Side-chain recognition between a minibinder and an Erysipelotrichales adhesin domain

The surface covered by the binder was a patch of β-strands and adjoining loops on an adhesin domain-containing protein from Erysipelotrichales. It presented exposed backbone, tyrosine rings and several charged side chains, most of them basic. The binder was an 83-residue miniprotein.

Target sequence: MVGLIGGLSFTYLANEIKAVEVYWRSGEVEIIESDNAELSAKESGNELQEDTAMHYFLDDGVLRIRFCASGAKIQVNALDKHLSLEVPKGIDLSVYTTDGEIDARNN

Starting binder sequence: LLKYPKTPEDRRADLLREAIENYEVYIEDGGEIYRLLEIEWNKNGYYKGSIAIALDENGDPVIFNLEDVLSQFTEEELLKMLQ

Predicted structure:
Amino acid sequence: MVGLIGGLSFTYLANEIKAVEVYWRSGEVEIIESDNAELSAKESGNELQEDTAMHYFLDDGVLRIRFCASGAKIQVNALDKHLSLEVPKGIDLSVYTTDGEIDARNN
Amino acid sequence: LLKYPKTPEDRRADLLREAIENYEVYIEDGGEIYRLLEIEWNKNGYYKGSIAIALDENGDPVIFNLEDVLSQFTEEELLKMLQ
Repeated sequence: MVGLIGGLSFTYLANEIKAVEVYWRSGEVEIIESDNAELSAKESGNELQEDTAMHYFLDDGVLRIRFCASGAKIQVNALDKHLSLEVPKGIDLSVYTTDGEIDARNN
Repeated sequence: LLKYPKTPEDRRADLLREAIENYEVYIEDGGEIYRLLEIEWNKNGYYKGSIAIALDENGDPVIFNLEDVLSQFTEEELLKMLQ
């Protein structure tokens, strides 16, 4: 098993998701609208660990994607990450950023 | 200037920010104690997308989702700190 070098990825069936909320501290959030049956998320960053990689949770149709775990040790090279999110049509999207050059695109 | 309805959580976050600017404020997580340093607000000022930066017991910086920090404080406690 390859560790978390480069980041996590995950998918969910679109019919399980009513809305996505993305909380991304720094780096870039890329949103790609798709016709796929699945929502797909992939992060990339430099030497991510389990706590500095993204965390996500689906609750009652709302998928929340967090930049990292609470308690994650911050280091300069782990502060900027790229999120690529392929969002099927019909899913509401909100993106919240705190720092830097992240541009959020709402649907 | 953007305006939005302040929730009780947003108000507590504002009080917490003031408290950490004036006093040494600590939180507990996983049996460890952290000293809060600052809050990085999302660009609309919502607690929901914000983070807290803290120091662990070794002096190493760590990140918390602000939501997880706010659960440890009541408005009353924060107001008492600020008197």

All structures and binding effects here were computed rather than measured, and may be mistaken.

In the starting model, strand 4 of the binder ran along target residues S70 to I74, joined to them by backbone hydrogen bonds. Around this pairing, acidic binder side chains met target R25, R66 and K73. Each design was made from the best one so far, called the template, and compared with it. Residues belong to the binder unless assigned to the target.

1. Taken together, E40V and K48E were predicted to disfavor binding strongly. E40, on strand 2, had formed a salt bridge with target R25, while loop residue K48 had paired with target E21 and rested against target Y23. The design could not be placed reliably on the target. Removing one charge and reversing the other probably spoiled these pairings, but the two effects could not be separated.

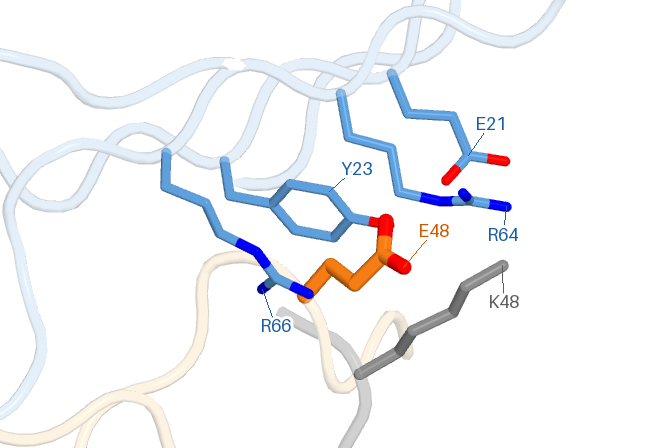
K48E overlaid on the template's pose, with the old side chain in gray, the new one in orange and target E21, Y23, R64 and R66 in blue. Only one of the repeated predictions is pictured each time, with dashes for its possible hydrogen bonds; the text follows the consensus of the predictions, so the two can differ.

2. Following N42A, the target was expected to be bound about as well as by the template. Asparagine and alanine alike only grazed target Y96, T97 and T98 from this loop position, suggesting that the amide contributed little. The substitution was not retained.

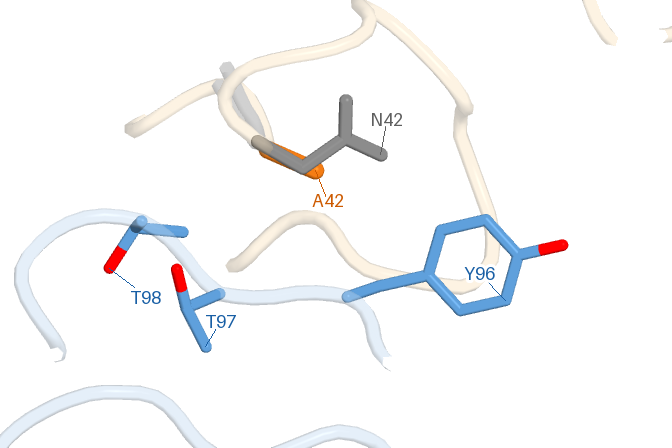
N42A beside target Y96, T97 and T98.

3. N65Y was flagged for a large predicted gain in affinity. On strand 4, asparagine had hydrogen-bonded to target S70. Tyrosine kept the bond made through its own backbone, added hydrogen bonds to the backbone of target Y23 and F67, and lay against target R66 and C68. The ring presumably covered more surface while carrying its hydroxyl to groups beyond the reach of asparagine. This design became the template.

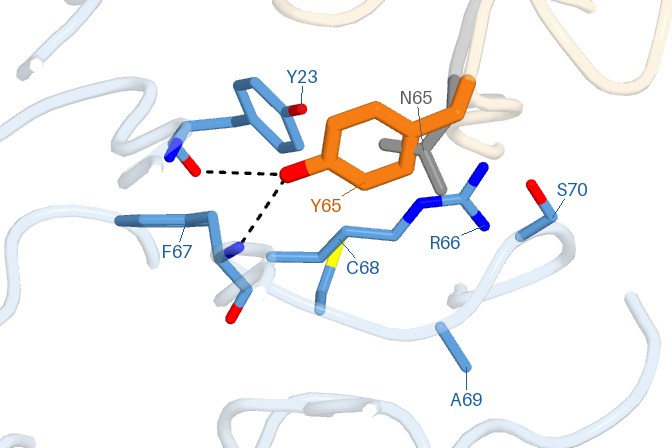
N65Y among target Y23, R66, F67, C68, A69 and S70.

4. F64R and E67W, when placed in the template, shifted computed binding sharply for the worse. F64, on strand 4, had covered target S70 and G71, which arginine scarcely reached. On helix 2, tryptophan exchanged the salt bridge from E67 to target R66 for contact with target R64. Both changes made the binder less negative beside a basic surface, and either could have caused the loss.

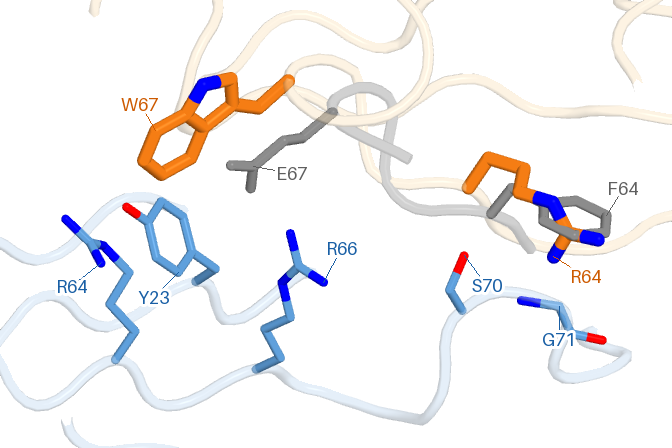
F64R and E67W with target Y23, R64, R66, S70 and G71.

5. The binding prediction for N42A with K43E was a gain. Alanine gave up the contact that N42 had by now made with target Y96. Its loop neighbor kept a backbone hydrogen bond with target T97 but lost contacts with target T98 and G100, while E40 gained a hydrogen bond to target T98. The earlier neutrality of N42A pointed tentatively to K43E, although that result came from a different template. Both substitutions were carried forward.

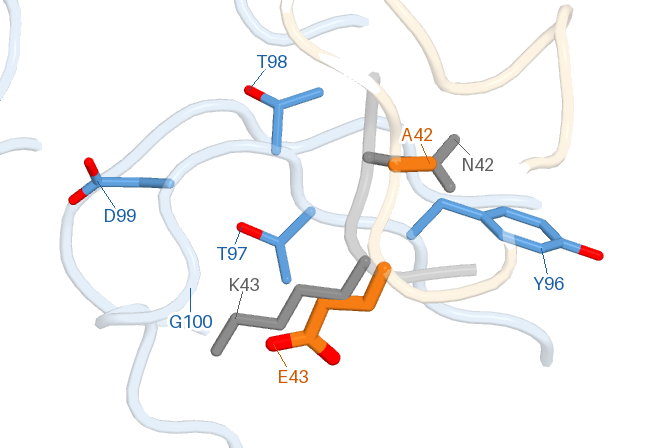
N42A and K43E beside target residues Y96 to G100.

6. K48L and F64Y, within the binding region, disfavored binding in the model. Leucine largely withdrew from target Y23, against which lysine had lain. Tyrosine covered target S70 and G71 as phenylalanine had, and elsewhere I53 lost contact with target I74. Reduced packing may have mattered, but a cost from the added hydroxyl could not be excluded.

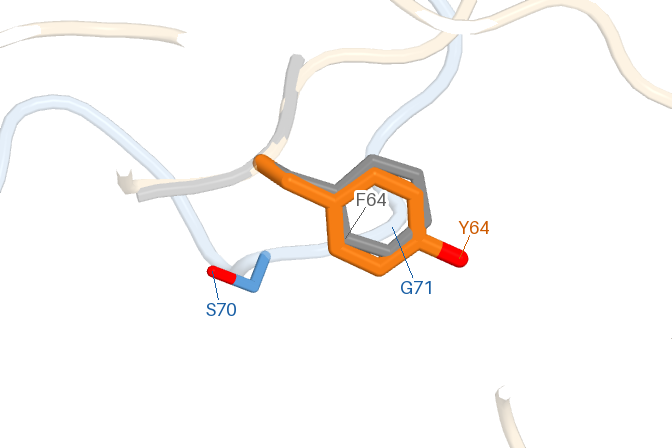
F64Y against target S70 and G71.

7. Taken on its own, E40K appeared in the calculation to disfavor binding severely. Glutamate had paired with target R25 and hydrogen-bonded to target T98. Lysine lost these contacts and formed a salt bridge with target D99 instead. The new pair was apparently poor compensation, perhaps because it brought a positive charge near the target arginine.

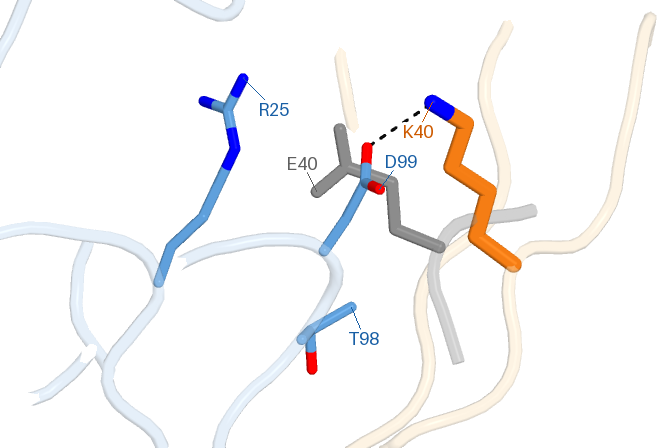
E40K with target R25, T98 and D99.

8. Following Y46I and Y65I, the target was predicted to be bound less well than by the template. Loop residue Y46 had leaned on target Y96, whereas I46 found no lasting partner. I65 still touched target R66 and C68 but, lacking a hydroxyl, lost the hydrogen bonds to the backbone of target Y23 and F67. The loss of either tyrosine could have accounted for the result.

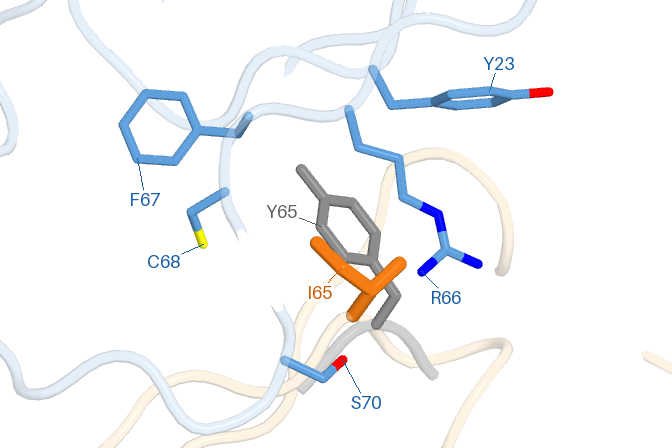
Y65I among target Y23, R66, F67, C68 and S70.

9. A52V was flagged for a computed gain in affinity. Neither alanine nor valine made sustained contact with the target from this strand 3 position, so direct contacts did not explain it. Elsewhere, Y46 gained a hydrogen bond to target E21, and I63 regained contact with target R25. Valine generally suits β-strands and may have steadied the sheet supporting these residues. The design became the template.

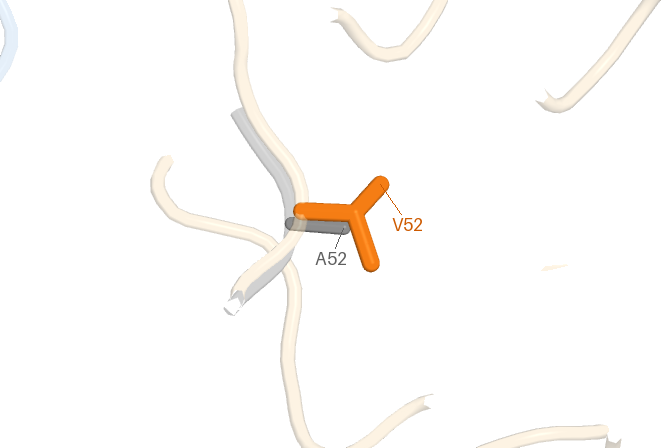
A52V, with no target residue near enough to be drawn.

10. Y46L, when placed in the template, shifted predicted binding unfavorably. Tyrosine had touched target E21 and Y96 and hydrogen-bonded to the glutamate. Leucine preserved only the contact with target Y96, which suggested that a hydrophobic side chain supplied just part of what the site preferred.

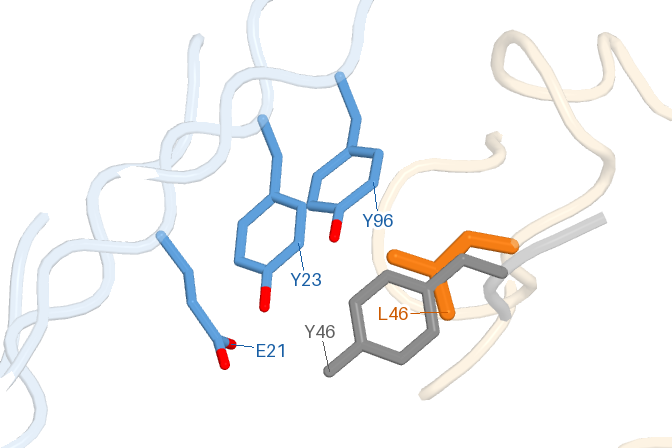
Y46L beside target E21, Y23 and Y96.

11. The computed result for F64T was a loss of binding. Threonine made only glancing contact with target S70 and G71, where the phenyl ring had rested. Glycine leaves the backbone exposed, and a broad, flat side chain probably covered it better. The hydrogen bonds from Y46 to target E21 and from Y65 to target Y23 also disappeared, and new salt bridges elsewhere did not appear to compensate.

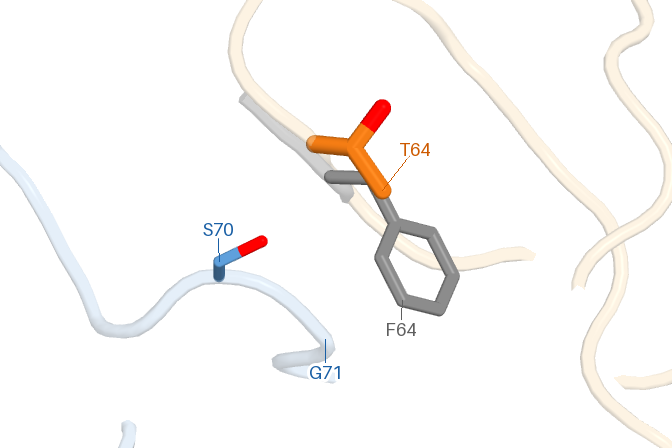
F64T beside target S70 and G71.

12. D68S, within the binding region, strongly disfavored modelled binding. From helix 2, aspartate had formed a salt bridge with target R66 and a hydrogen bond with target S70. Serine offered only a hydrogen bond to the arginine. A carboxylate seemed better suited to the site, since it could balance the charge while also engaging the target serine.

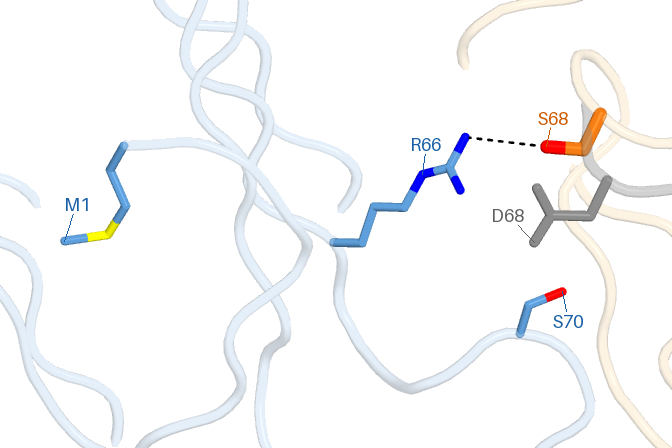
D68S with target M1, R66 and S70.

13. By itself, D56N was predicted to weaken binding greatly. Aspartate on strand 3 had formed a salt bridge with target K73, which asparagine hardly contacted. Because the two side chains are nearly the same size, the comparison implicated charge. D60 took up a salt bridge with the same lysine, apparently without replacing the contribution of D56.

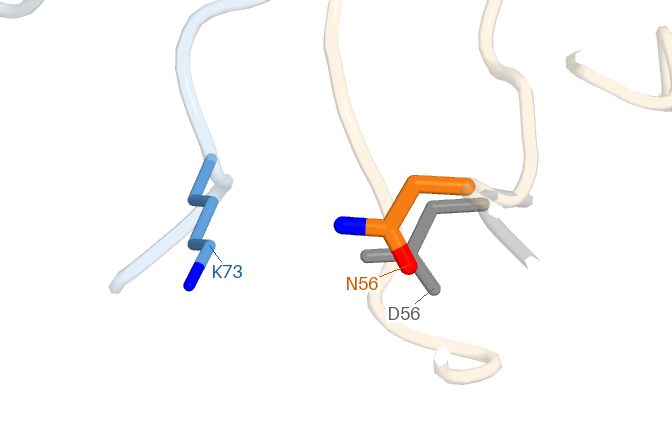
D56N beside target K73.

14. Following I51E and V62I, the target was expected to be bound far less well than by the template. On strand 3, glutamate kept the contact of I51 with target R25 and added a salt bridge to it. On strand 4, isoleucine extended the contacts of V62 from target A72 and K73 to G71. These local gains did not explain the outcome. E40 parted from target T98 and Y46 lost its hydrogen bond to target E21, so the pair may have disturbed the surrounding fit.

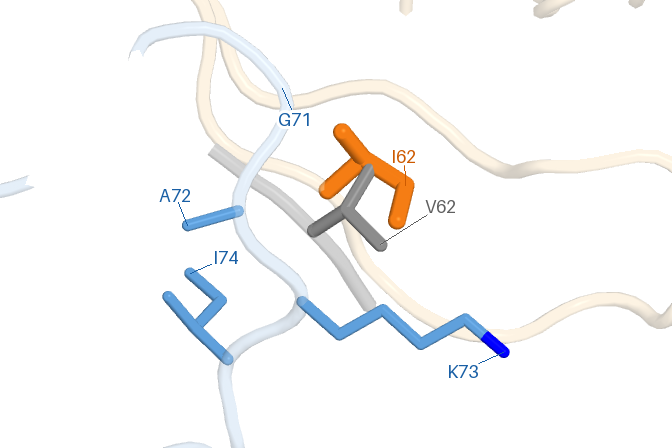
V62I alongside target G71, A72, K73 and I74.

15. L37E with E43K was flagged for a predicted loss of affinity. Position 37, on strand 2, had no persistent target contact in either form. E43 only brushed the target in this template, whereas lysine hydrogen-bonded to the backbone of target T97 and G100. However, P61 lost its backbone pairing with target I74, and Y46 its hydrogen bond to target E21. The restored positive charge or a less stable strand might have been responsible.

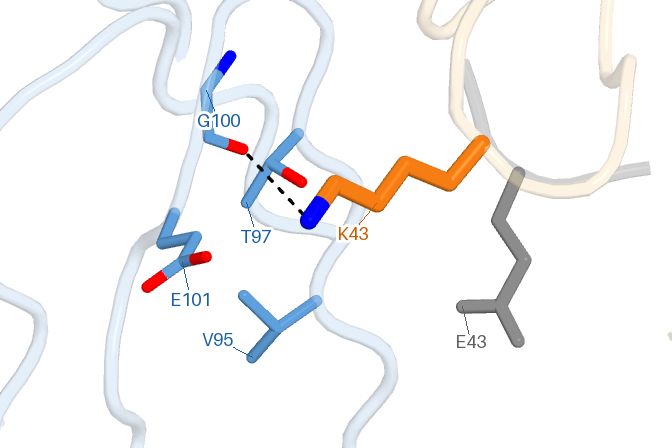
E43K with target V95, T97, G100 and E101.

16. Y46V, when introduced into the template, moved computed binding in an unfavorable direction. Valine kept none of the tyrosine's contacts with target E21 and Y96. Together with the leucine result, this suggested that the position benefited from both the reach of the ring and its polar tip.

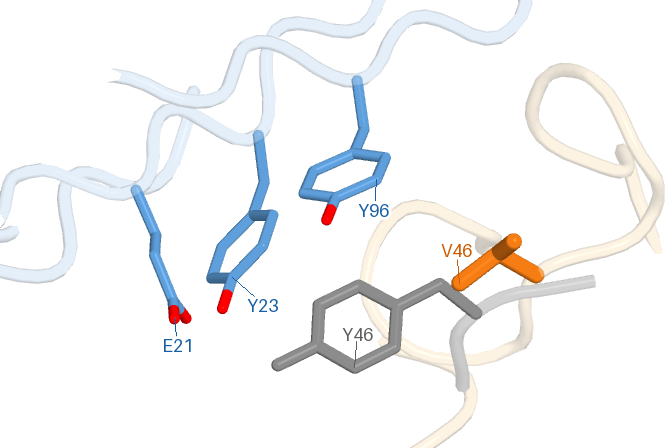
Y46V near target E21, Y23 and Y96.

17. The binding prediction for W41Q was a loss. This loop tryptophan had only skimmed target T97 and T98, and glutamine likewise skimmed the latter, so their own contacts explained little. Y46, however, lost its hydrogen bond to target E21 and its packing against target Y96. The large indole may have helped to hold the loop in shape.

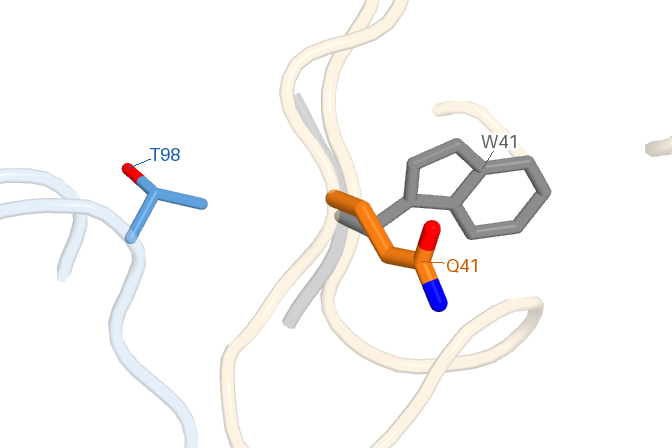
W41Q beside target T98.

18. Y65K, within the binding region, was predicted to disfavor binding heavily. Tyrosine had lain against target Y23, R66 and C68 while hydrogen-bonding to the target backbone. With lysine, no dependable arrangement of the complex emerged. Replacing the ring with a flexible cation beside target R66 plausibly both removed packing and introduced repulsion.

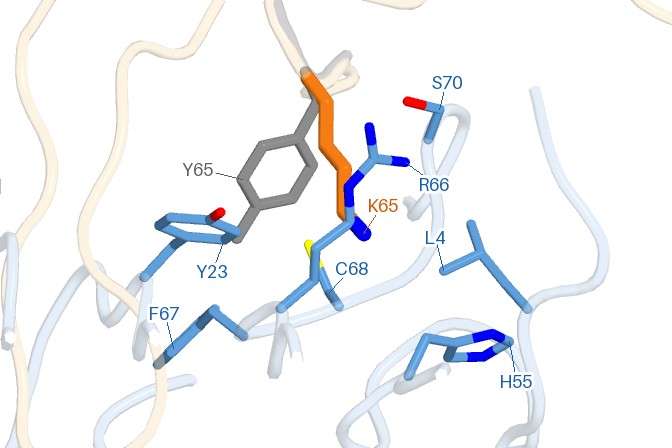
Y65K overlaid on the template's pose, with target L4, Y23, H55, R66, F67, C68 and S70.

The best design overall was design 9, which carried N42A, K43E, A52V and N65Y. It was predicted to bind far better than the starting binder, and its interface was modelled with confidence.

Final binder sequence: LLKYPKTPEDRRADLLREAIENYEVYIEDGGEIYRLLEIEWAENGYYKGSIVIALDENGDPVIFYLEDVLSQFTEEELLKMLQ

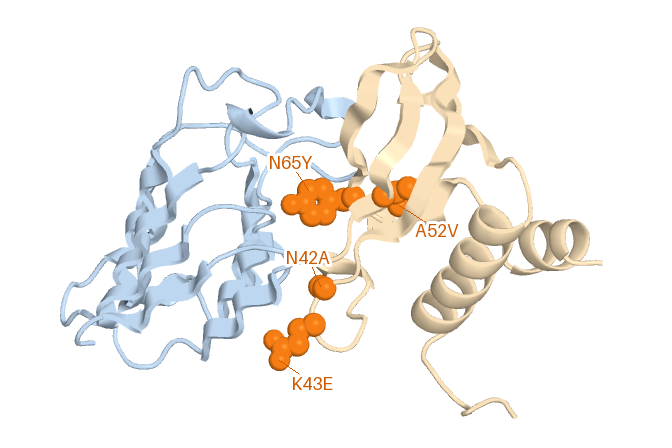
The whole final complex, with the target in pale blue, the binder in pale orange and the side chains that differ from the start as orange spheres.

For this target, the predictions favored a binder strand paired with the exposed backbone, with P61 and I63 hydrogen-bonding to target G71, A72 and I74. Tyrosine at position 65 gave the clearest gain, apparently by combining ring packing with hydrogen bonds to the target backbone. Beside it, phenylalanine at position 64 was preferred to threonine over target S70 and G71. At position 46, tyrosine spanned target E21 and Y96 and fared better than the aliphatic alternatives.

Around this center, the predictions favored carboxylates facing the target's basic residues: E40 for target R25, D56 for target K73 and D68 for target R66. Reversing the first charge or neutralizing either of the others was very costly in the models. E67 paired with target R64 and R66, although it was never changed alone. Valine at position 52 and tryptophan at position 41 were also preferred despite little direct contact, possibly as structural support.

The changes to avoid, by these predictions, were removing those acids, placing lysine near the target's arginines and trading the interface rings for smaller side chains. An added salt bridge was no assurance of improvement, since several designs gained one and were still predicted to bind worse.